# Nanobody substitutions against a ParB N-terminal domain-containing protein

The target was a ParB N-terminal domain-containing protein from Bacillota.

Target sequence, possibly a single domain: MRKNKKFTFSVEEARWYGSNHKIEQWVHSFLTTIGNNRGFSDGLKLQKRYWLGPVLCDLNMFGRCCGPEDGLKYYEPLLNFEERVKKMQLSIRDGWEVPPLIVNHNKGKFELNDGNHRYEALRRLDIHMYWVIFWDSDNHLHTLKERIKR

Starting nanobody, numbered sequentially like the target: QVQLVESGGGSVQAGGSLRLSCAASGQSGFPFYTGWFRQAPGKEREGVAALNVLSGKPYYADSVKGRFTVSLDNAKNTVYLQMNSLKPEDTALYYCAARVGGGGRTLDPSLYDYWGQGTQVTVSA

The predicted pose of the binder on its target:
């Protein structure tokens, strides 16, 4: 449990912020520090967003939007992508606690906004379930409840 | 989601041995940490042994070191607790548990996400 302004960015901390209706604060603190994704943080602030999580989800519910494959929204050269993913695989094996993934929901469709390398590393380690924070611009997250139970 | 089913509990005299098994089923196998916890009547649930599923590194409570061994059979998605040199104070309901996510405090039951129903171990003097 976090008791001051210094974040640990653990899953336990994120779950505390989620259960106290403060997950958006946690997300911005994460993205502007160790998450190193200030652009996404800035974009989230452009309008009101609705939040759900962290919740434990089947990772098959969505896929990466960044990587070397054709057709992905964001391109990353193969060698850069592989180097980052392999480093994360090793860290996860050694006990690194992966921060929750951050996923947009929009009318039944998903976009993995933050955590594309973490997602890939988890999948390569044959991990099928992980913690996800969802956000939506249209307050439709209640429609996910049955799909993400447990 | 993960379903955990324990087996192998029973009664034994002090000095004896038992092996507990915990099978994982469902859409995924054991996540990051799996382990064994126990609760004796009137006491809080406590960690006994845990295993980092990815590295194979085990963790033990001081009270069971050298007597208990935790192991994993990936092919069967089954974790075992071999309990040797059993003592009456080992009498408890034993739970298998699994934890999603890394980090420390590997024997802290509050950090575990999935739990089995428990299997009774009774050690008579």

All structures and binding outcomes described here were predicted by computation, and none was measured.

## 1. D113W

Asp113, in the nanobody's CDR3, formed a salt bridge with Arg15 on a target helix. With tryptophan there, the design scored far below the starting baseline and had no reliable pose. The bulky, neutral ring could not replace the charge pairing, which probably explained the loss.

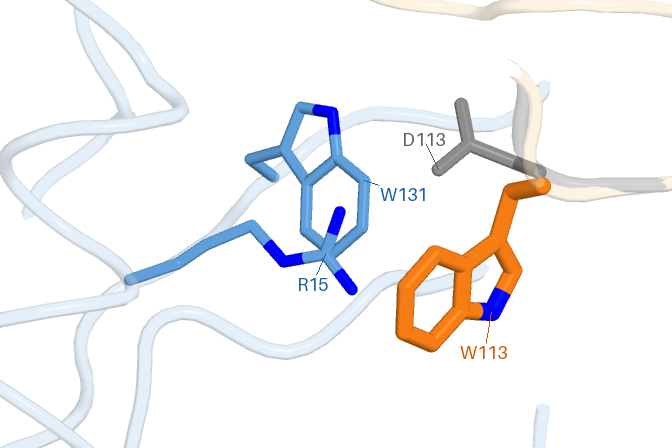
D113W laid onto the baseline pose near target Arg15 and Trp131, with the old side chain gray, the new one orange and target residues blue. In every panel, a dashed line is a polar contact in that particular model; only those that persist from model to model count as bonds in the text.

## 2. G102D + R105Y

In CDR3, Gly102 grazed the target's Gly95–Glu97 loop, and Arg105 made a salt bridge with target Glu12. The design was a much poorer predicted binder, and its placement was uncertain. Removing a positive charge and adding a negative one plausibly suited this acidic surface badly, although the two effects could not be separated.

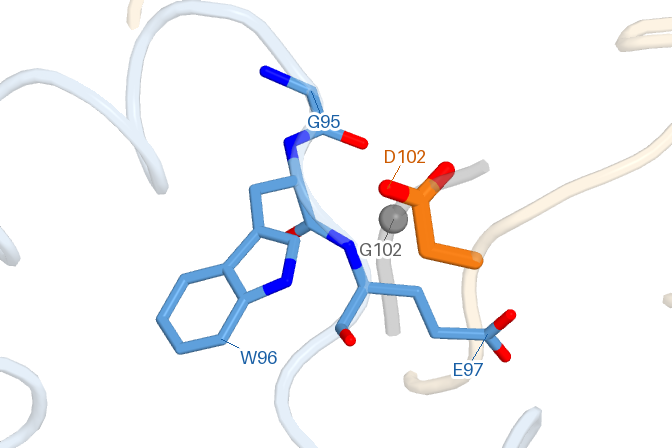
G102D laid onto the baseline pose beside target Gly95, Trp96 and Glu97.

## 3. T34A + V100F

Thr34 in CDR1 had no steady target contact. Val100 in CDR3 lay against the target's strand residues Leu56, Tyr130 and Trp131, with a backbone hydrogen bond to Trp131. The pair came out ahead in the prediction and became the baseline.

Phe100 kept the hydrogen bond and rested on target Leu56 and Met129, while Ala34 stayed off the target. An aromatic ring may have covered this hydrophobic patch better, but an indirect contribution from Ala34 was also possible.

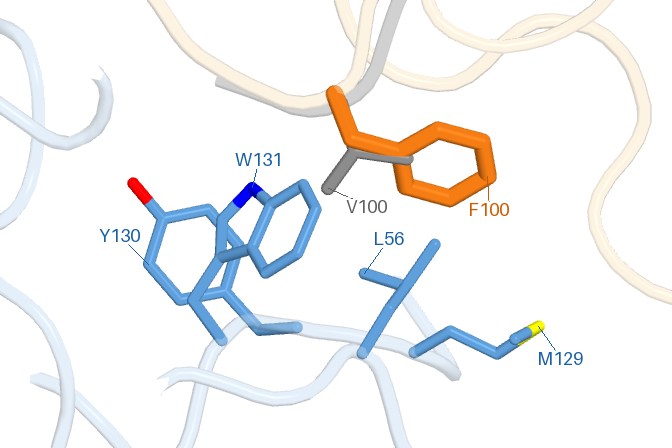
V100F with target Leu56, Met129, Tyr130 and Trp131.

## 4. G101S + G104R

Both glycines lay in CDR3, where Gly101 brushed target Tyr130 and Gly104 made no lasting contact. The design scored above the baseline, and both substitutions were carried forward.

Ser101 packed against target Val11 and Glu97, whereas Arg104 found no steady partner. Serine may have filled a small gap, and either replacement could have stiffened the loop.

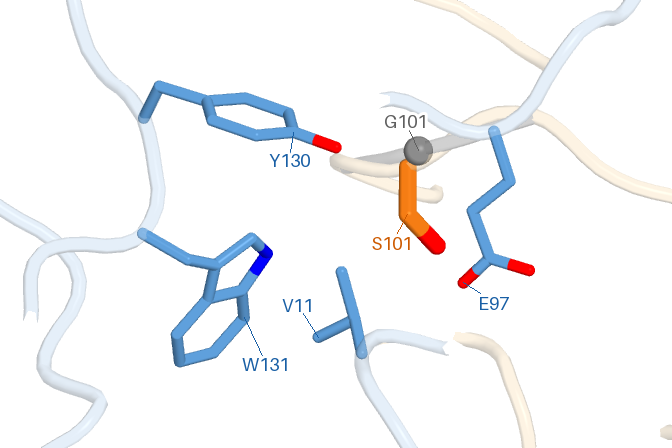
G101S with target Val11, Glu97, Tyr130 and Trp131.

## 5. N52L

Asn52 in CDR2 hydrogen-bonded to the backbone of target Arg93. The leucine design scored about level with the baseline and was not adopted.

Leu52 packed on target Asp94 and Gly95. The nanobody's Phe30, Phe32 and Leu54 also gained contacts with target Asp126, Ile92 and Leu125, respectively. The extra packing apparently offset the missing hydrogen bond.

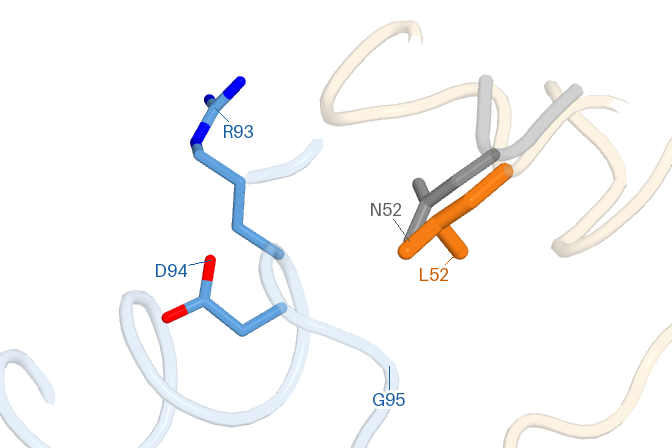
N52L beside target Arg93, Asp94 and Gly95.

## 6. N52T + F100R

This design altered Asn52, bonded to the target's Arg93 backbone, and Phe100, seated on target Leu56 and Met129. The result was a large predicted loss, with no dependable pose. Since position 52 had tolerated leucine, placing a charged arginine on the hydrophobic patch was the likelier cause, though it was not tested alone.

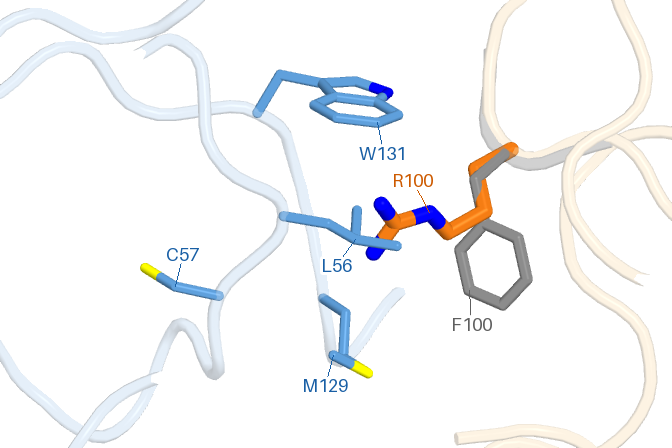
F100R laid onto the baseline pose near target Leu56, Met129 and Trp131.

## 7. F32L + Y33N

In CDR1, Phe32 nestled against target Leu122, Ile127 and Tyr130, while Tyr33 only skimmed target Gly95. The design came out far behind in the prediction and could not be placed with confidence. Leucine may have underfilled the hydrophobic site, or the Tyr33 ring may have been needed to support the nanobody's loops.

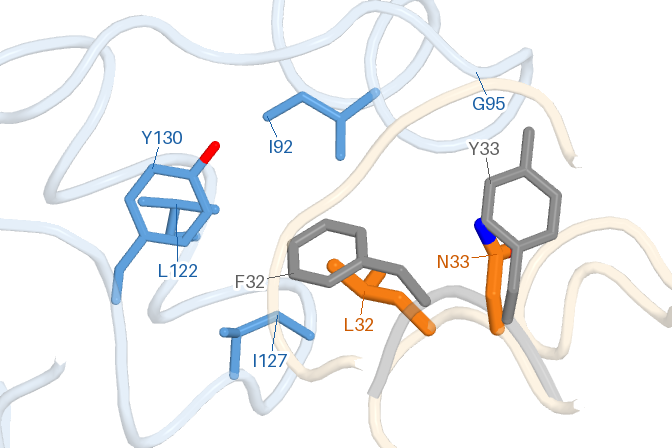
F32L + Y33N laid onto the baseline pose near target Ile92, Gly95, Leu122, Ile127 and Tyr130.

## 8. F100V + R105S

Phe100 covered target Leu56 and Met129, and Arg105 paired with target Glu12. Replacing both gave a much poorer predicted binder.

The pose shifted, bringing Val100 against target Pro68, Glu69 and Phe81, with a backbone hydrogen bond to Arg124. Ser105 had no steady contact, and the nanobody's Phe32 and Ser101 lost target Leu122 and Glu97, respectively. Valine had been compatible with the original site in the starting design, so the missing salt bridge probably contributed to the move.

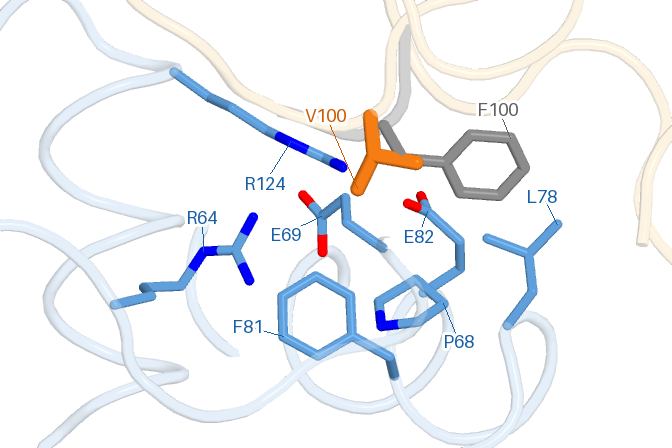
F100V, with the baseline nanobody laid onto this design's pose, near target Pro68, Glu69, Phe81 and Arg124.

## 9. S55A + G103S

Ser55 in CDR2 lightly touched target Arg93, and Gly103 in CDR3 shared a backbone-to-backbone hydrogen bond with target Gly95. The design scored far below the baseline.

Ala55 kept its faint contact, but Ser103 lost the bond and only grazed target Gly95 and Glu97. The nanobody's Phe32 also left target Leu122. The close backbone approach may have required glycine's small size or flexibility.

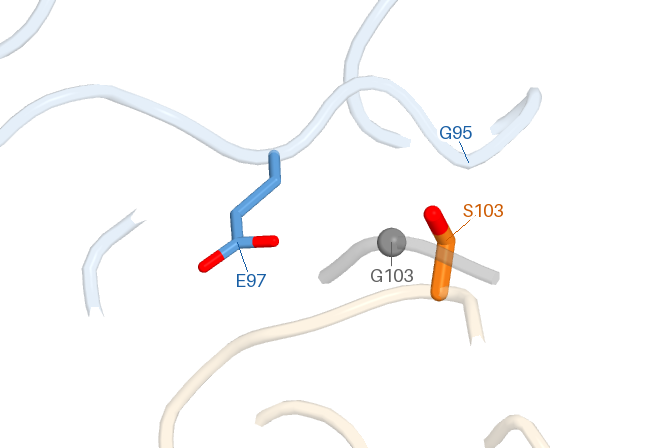
G103S beside target Gly95 and Glu97.

## 10. G103A + L111V

Gly103 was bonded to target Gly95, while Leu111, also in CDR3, leaned on target Glu12. Together the substitutions brought a large predicted loss.

Ala103 packed on target Glu97 but lacked the backbone bond, and the shorter Val111 scarcely reached Glu12. A new contact between nanobody Leu54 and target Leu125 did not compensate. Either weakened CDR3 contact could have been responsible.

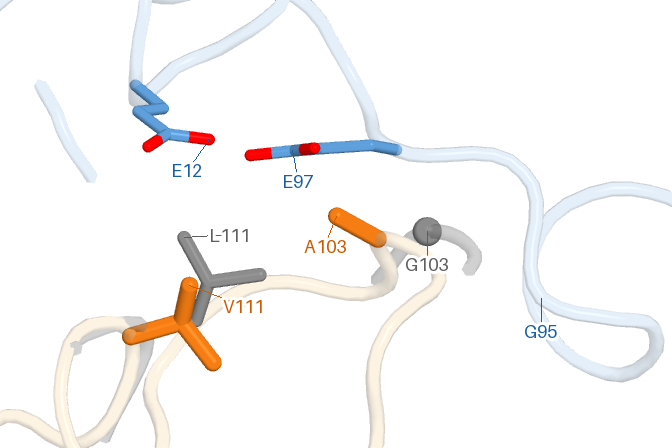
G103A + L111V with target Glu12, Gly95 and Glu97.

## 11. Y33G + S101D

Tyr33 had only marginal contact with target Gly95, and Ser101 sat against target Val11 and Glu97. The design came out far behind in the prediction, and no convincing pose emerged. Aspartate could have been repelled by Glu97, while removing the tyrosine ring could have loosened CDR1.

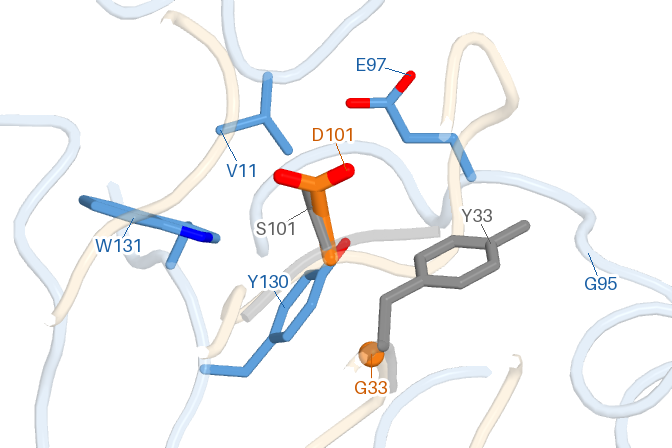
Y33G + S101D laid onto the baseline pose near target Val11, Gly95 and Glu97.

## 12. A34V

Ala34 in CDR1 had no steady contact with the target. With valine there, the design was a poorer predicted binder.

Val34 made no contact either, but the nanobody's Phe32 exchanged target Leu122 for Ile92. The contacts did not clearly explain the loss. A branched side chain, like the original threonine, may have altered how CDR1 sat.

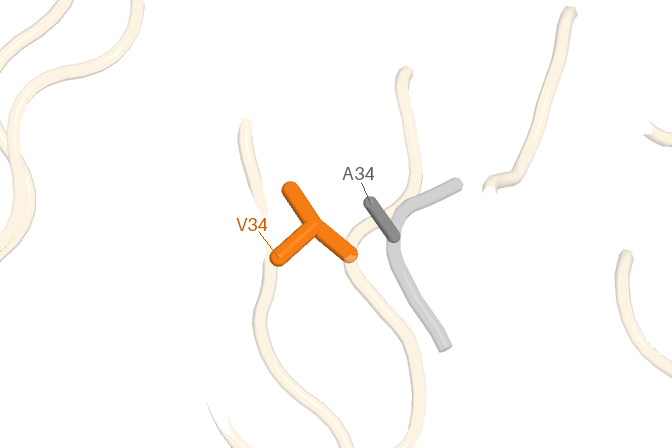
A34V, with no target residue close enough to be drawn.

## 13. P31N

Pro31 in CDR1 made only glancing contact with Ile127 in a target loop. The substitution gave a predicted gain and entered the baseline.

Asn31 packed on Ile127 and hydrogen-bonded to the backbone of target Met129, although nanobody Leu54 lost contact with target Ile92. Unlike proline, asparagine could offer a polar partner to the target's strand backbone, which probably accounted for the gain.

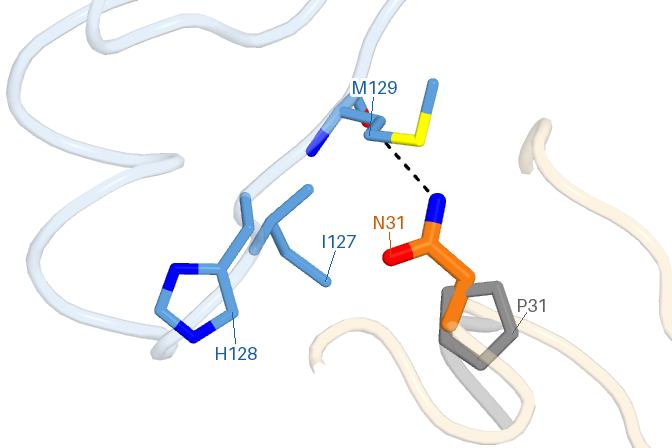
P31N with target Ile127, His128 and Met129.

## 14. F100M + G103Q

Phe100 rested on target Leu56 and Met129, and Gly103 supplied the backbone bond to target Gly95. The design scored below the baseline.

Met100 kept target Leu56 and the backbone bond to Trp131 but lost Met129. Gln103 lost its bond and merely brushed target Ser10 and Glu97. Elsewhere in the nanobody, Asn31 stopped packing on target Ile127, Leu54 regained target Ile92, and Ser101 hydrogen-bonded to target Glu97. These additions may have softened the loss.

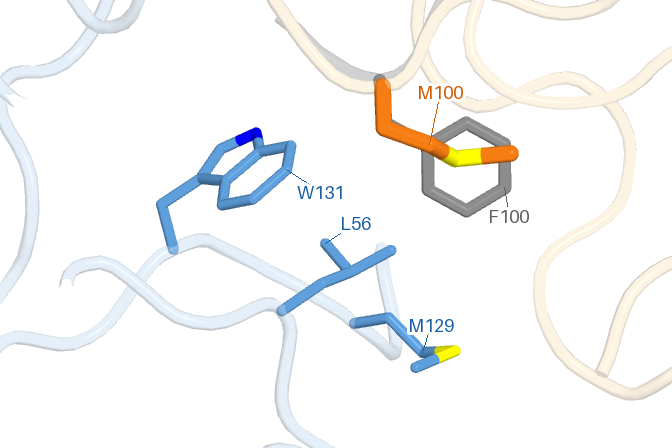
F100M with target Leu56, Met129 and Trp131.

## 15. Y33D + R105Y

Tyr33 lay just within reach of target Gly95, and Arg105 formed the salt bridge to target Glu12. The design was a far poorer predicted binder, without a trustworthy pose. Every design altering either residue had fared badly, consistent with a structural role for Tyr33 and an electrostatic one for Arg105, but neither was ever changed alone.

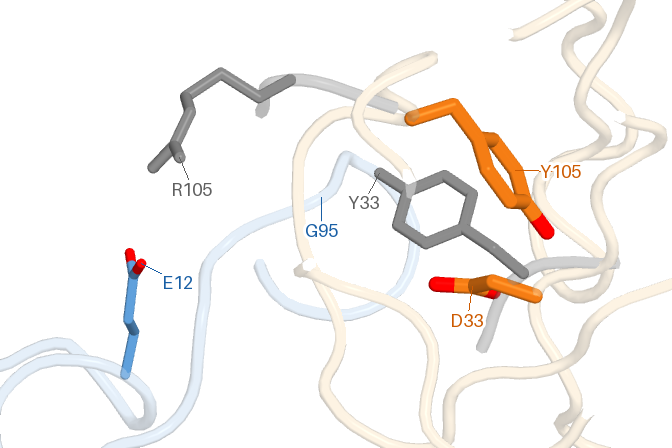
Y33D + R105Y laid onto the baseline pose near target Glu12 and Gly95.

## 16. N52S + L54W

Both CDR2 residues engaged target Arg93: Asn52 bonded to its backbone, and Leu54 packed on it and made a backbone hydrogen bond. The pair came out far behind in the prediction.

Ser52 had no steady contact, and Trp54 spread over target Arg93, Leu125 and Ile127 without the bond. Nanobody Asp113 gained target Trp131, while Asn31 lost its packing on target Ile127. The broader ring apparently could not make up for both hydrogen bonds, and it may have crowded CDR1.

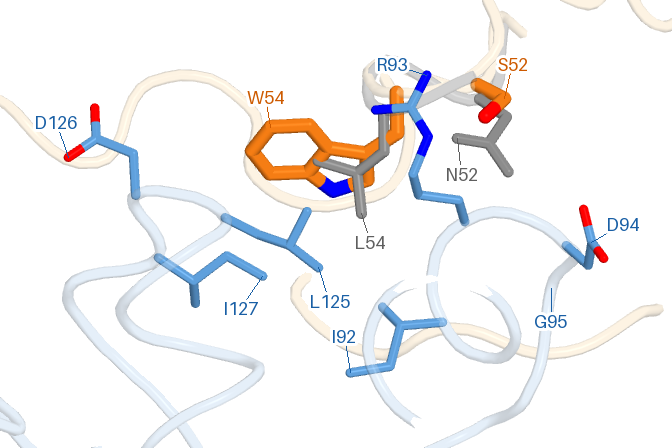
N52S + L54W with target Arg93, Leu125 and Ile127.

## 17. S28T + L111F

Ser28 in CDR1 grazed target His128 and Met129, and Leu111 packed against target Glu12. The design scored far below the baseline.

Thr28 packed on both its neighbors, Phe111 still met Glu12, and nanobody Leu54 regained target Ile92. These contacts did not explain the loss.

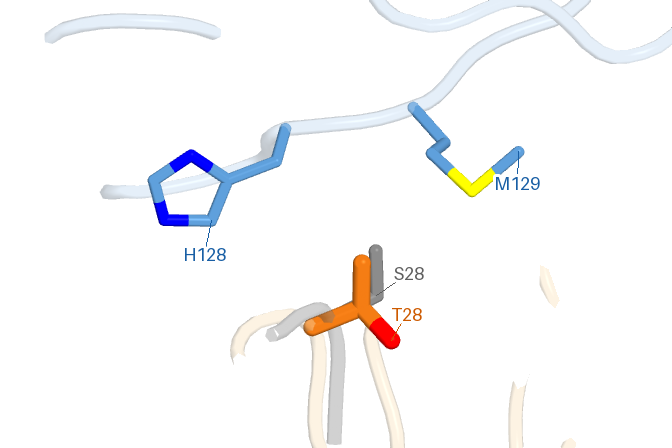
S28T beside target His128 and Met129.

## What the predictions favored

Design 13 was the best overall, carrying P31N + T34A + V100F + G101S + G104R. It scored far above the starting nanobody, and its interface was predicted with confidence.

Final sequence: QVQLVESGGGSVQAGGSLRLSCAASGQSGFNFYAGWFRQAPGKEREGVAALNVLSGKPYYADSVKGRFTVSLDNAKNTVYLQMNSLKPEDTALYYCAARFSGGRRTLDPSLYDYWGQGTQVTVSA

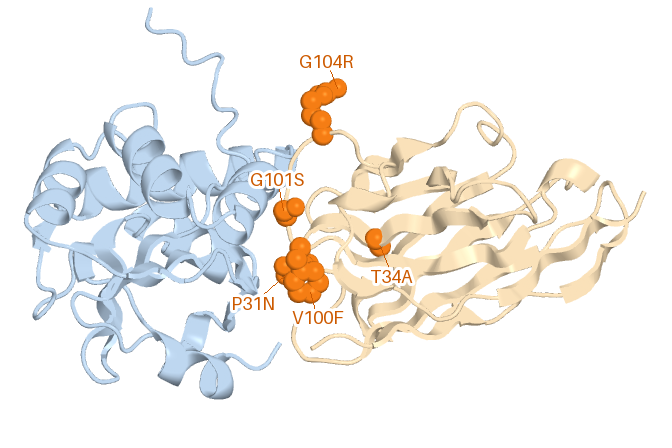
The whole final complex, with the target pale blue, the nanobody pale orange and side chains that differ from the start as orange spheres.

The predictions favored aromatic side chains on the target's hydrophobic patches: nanobody Phe100 on Leu56 and Met129, and Phe32 on Ile127 and Tyr130. They also favored complementary charges on the target's helix, with nanobody Arg105 facing Glu12, supported by Leu111, and Asp113 facing Arg15.

Hydrogen bonds involving backbone atoms linked nanobody Asn31 to target Met129, Asn52 and Leu54 to target Arg93, Phe100 to target Trp131, and Gly103 to target Gly95. Asparagine was preferred over proline at position 31, while position 52 also tolerated leucine. Small residues suited positions 34 and 101, with alanine and serine retained.

The changes to avoid were breaking either salt bridge, placing a charge at position 100, adding acidic residues near target Glu97, replacing Tyr33 or Gly103, and enlarging Ala34 or Leu54. Most of these warnings came from paired substitutions and were therefore tentative. Extra contacts alone did not ensure a better predicted binder.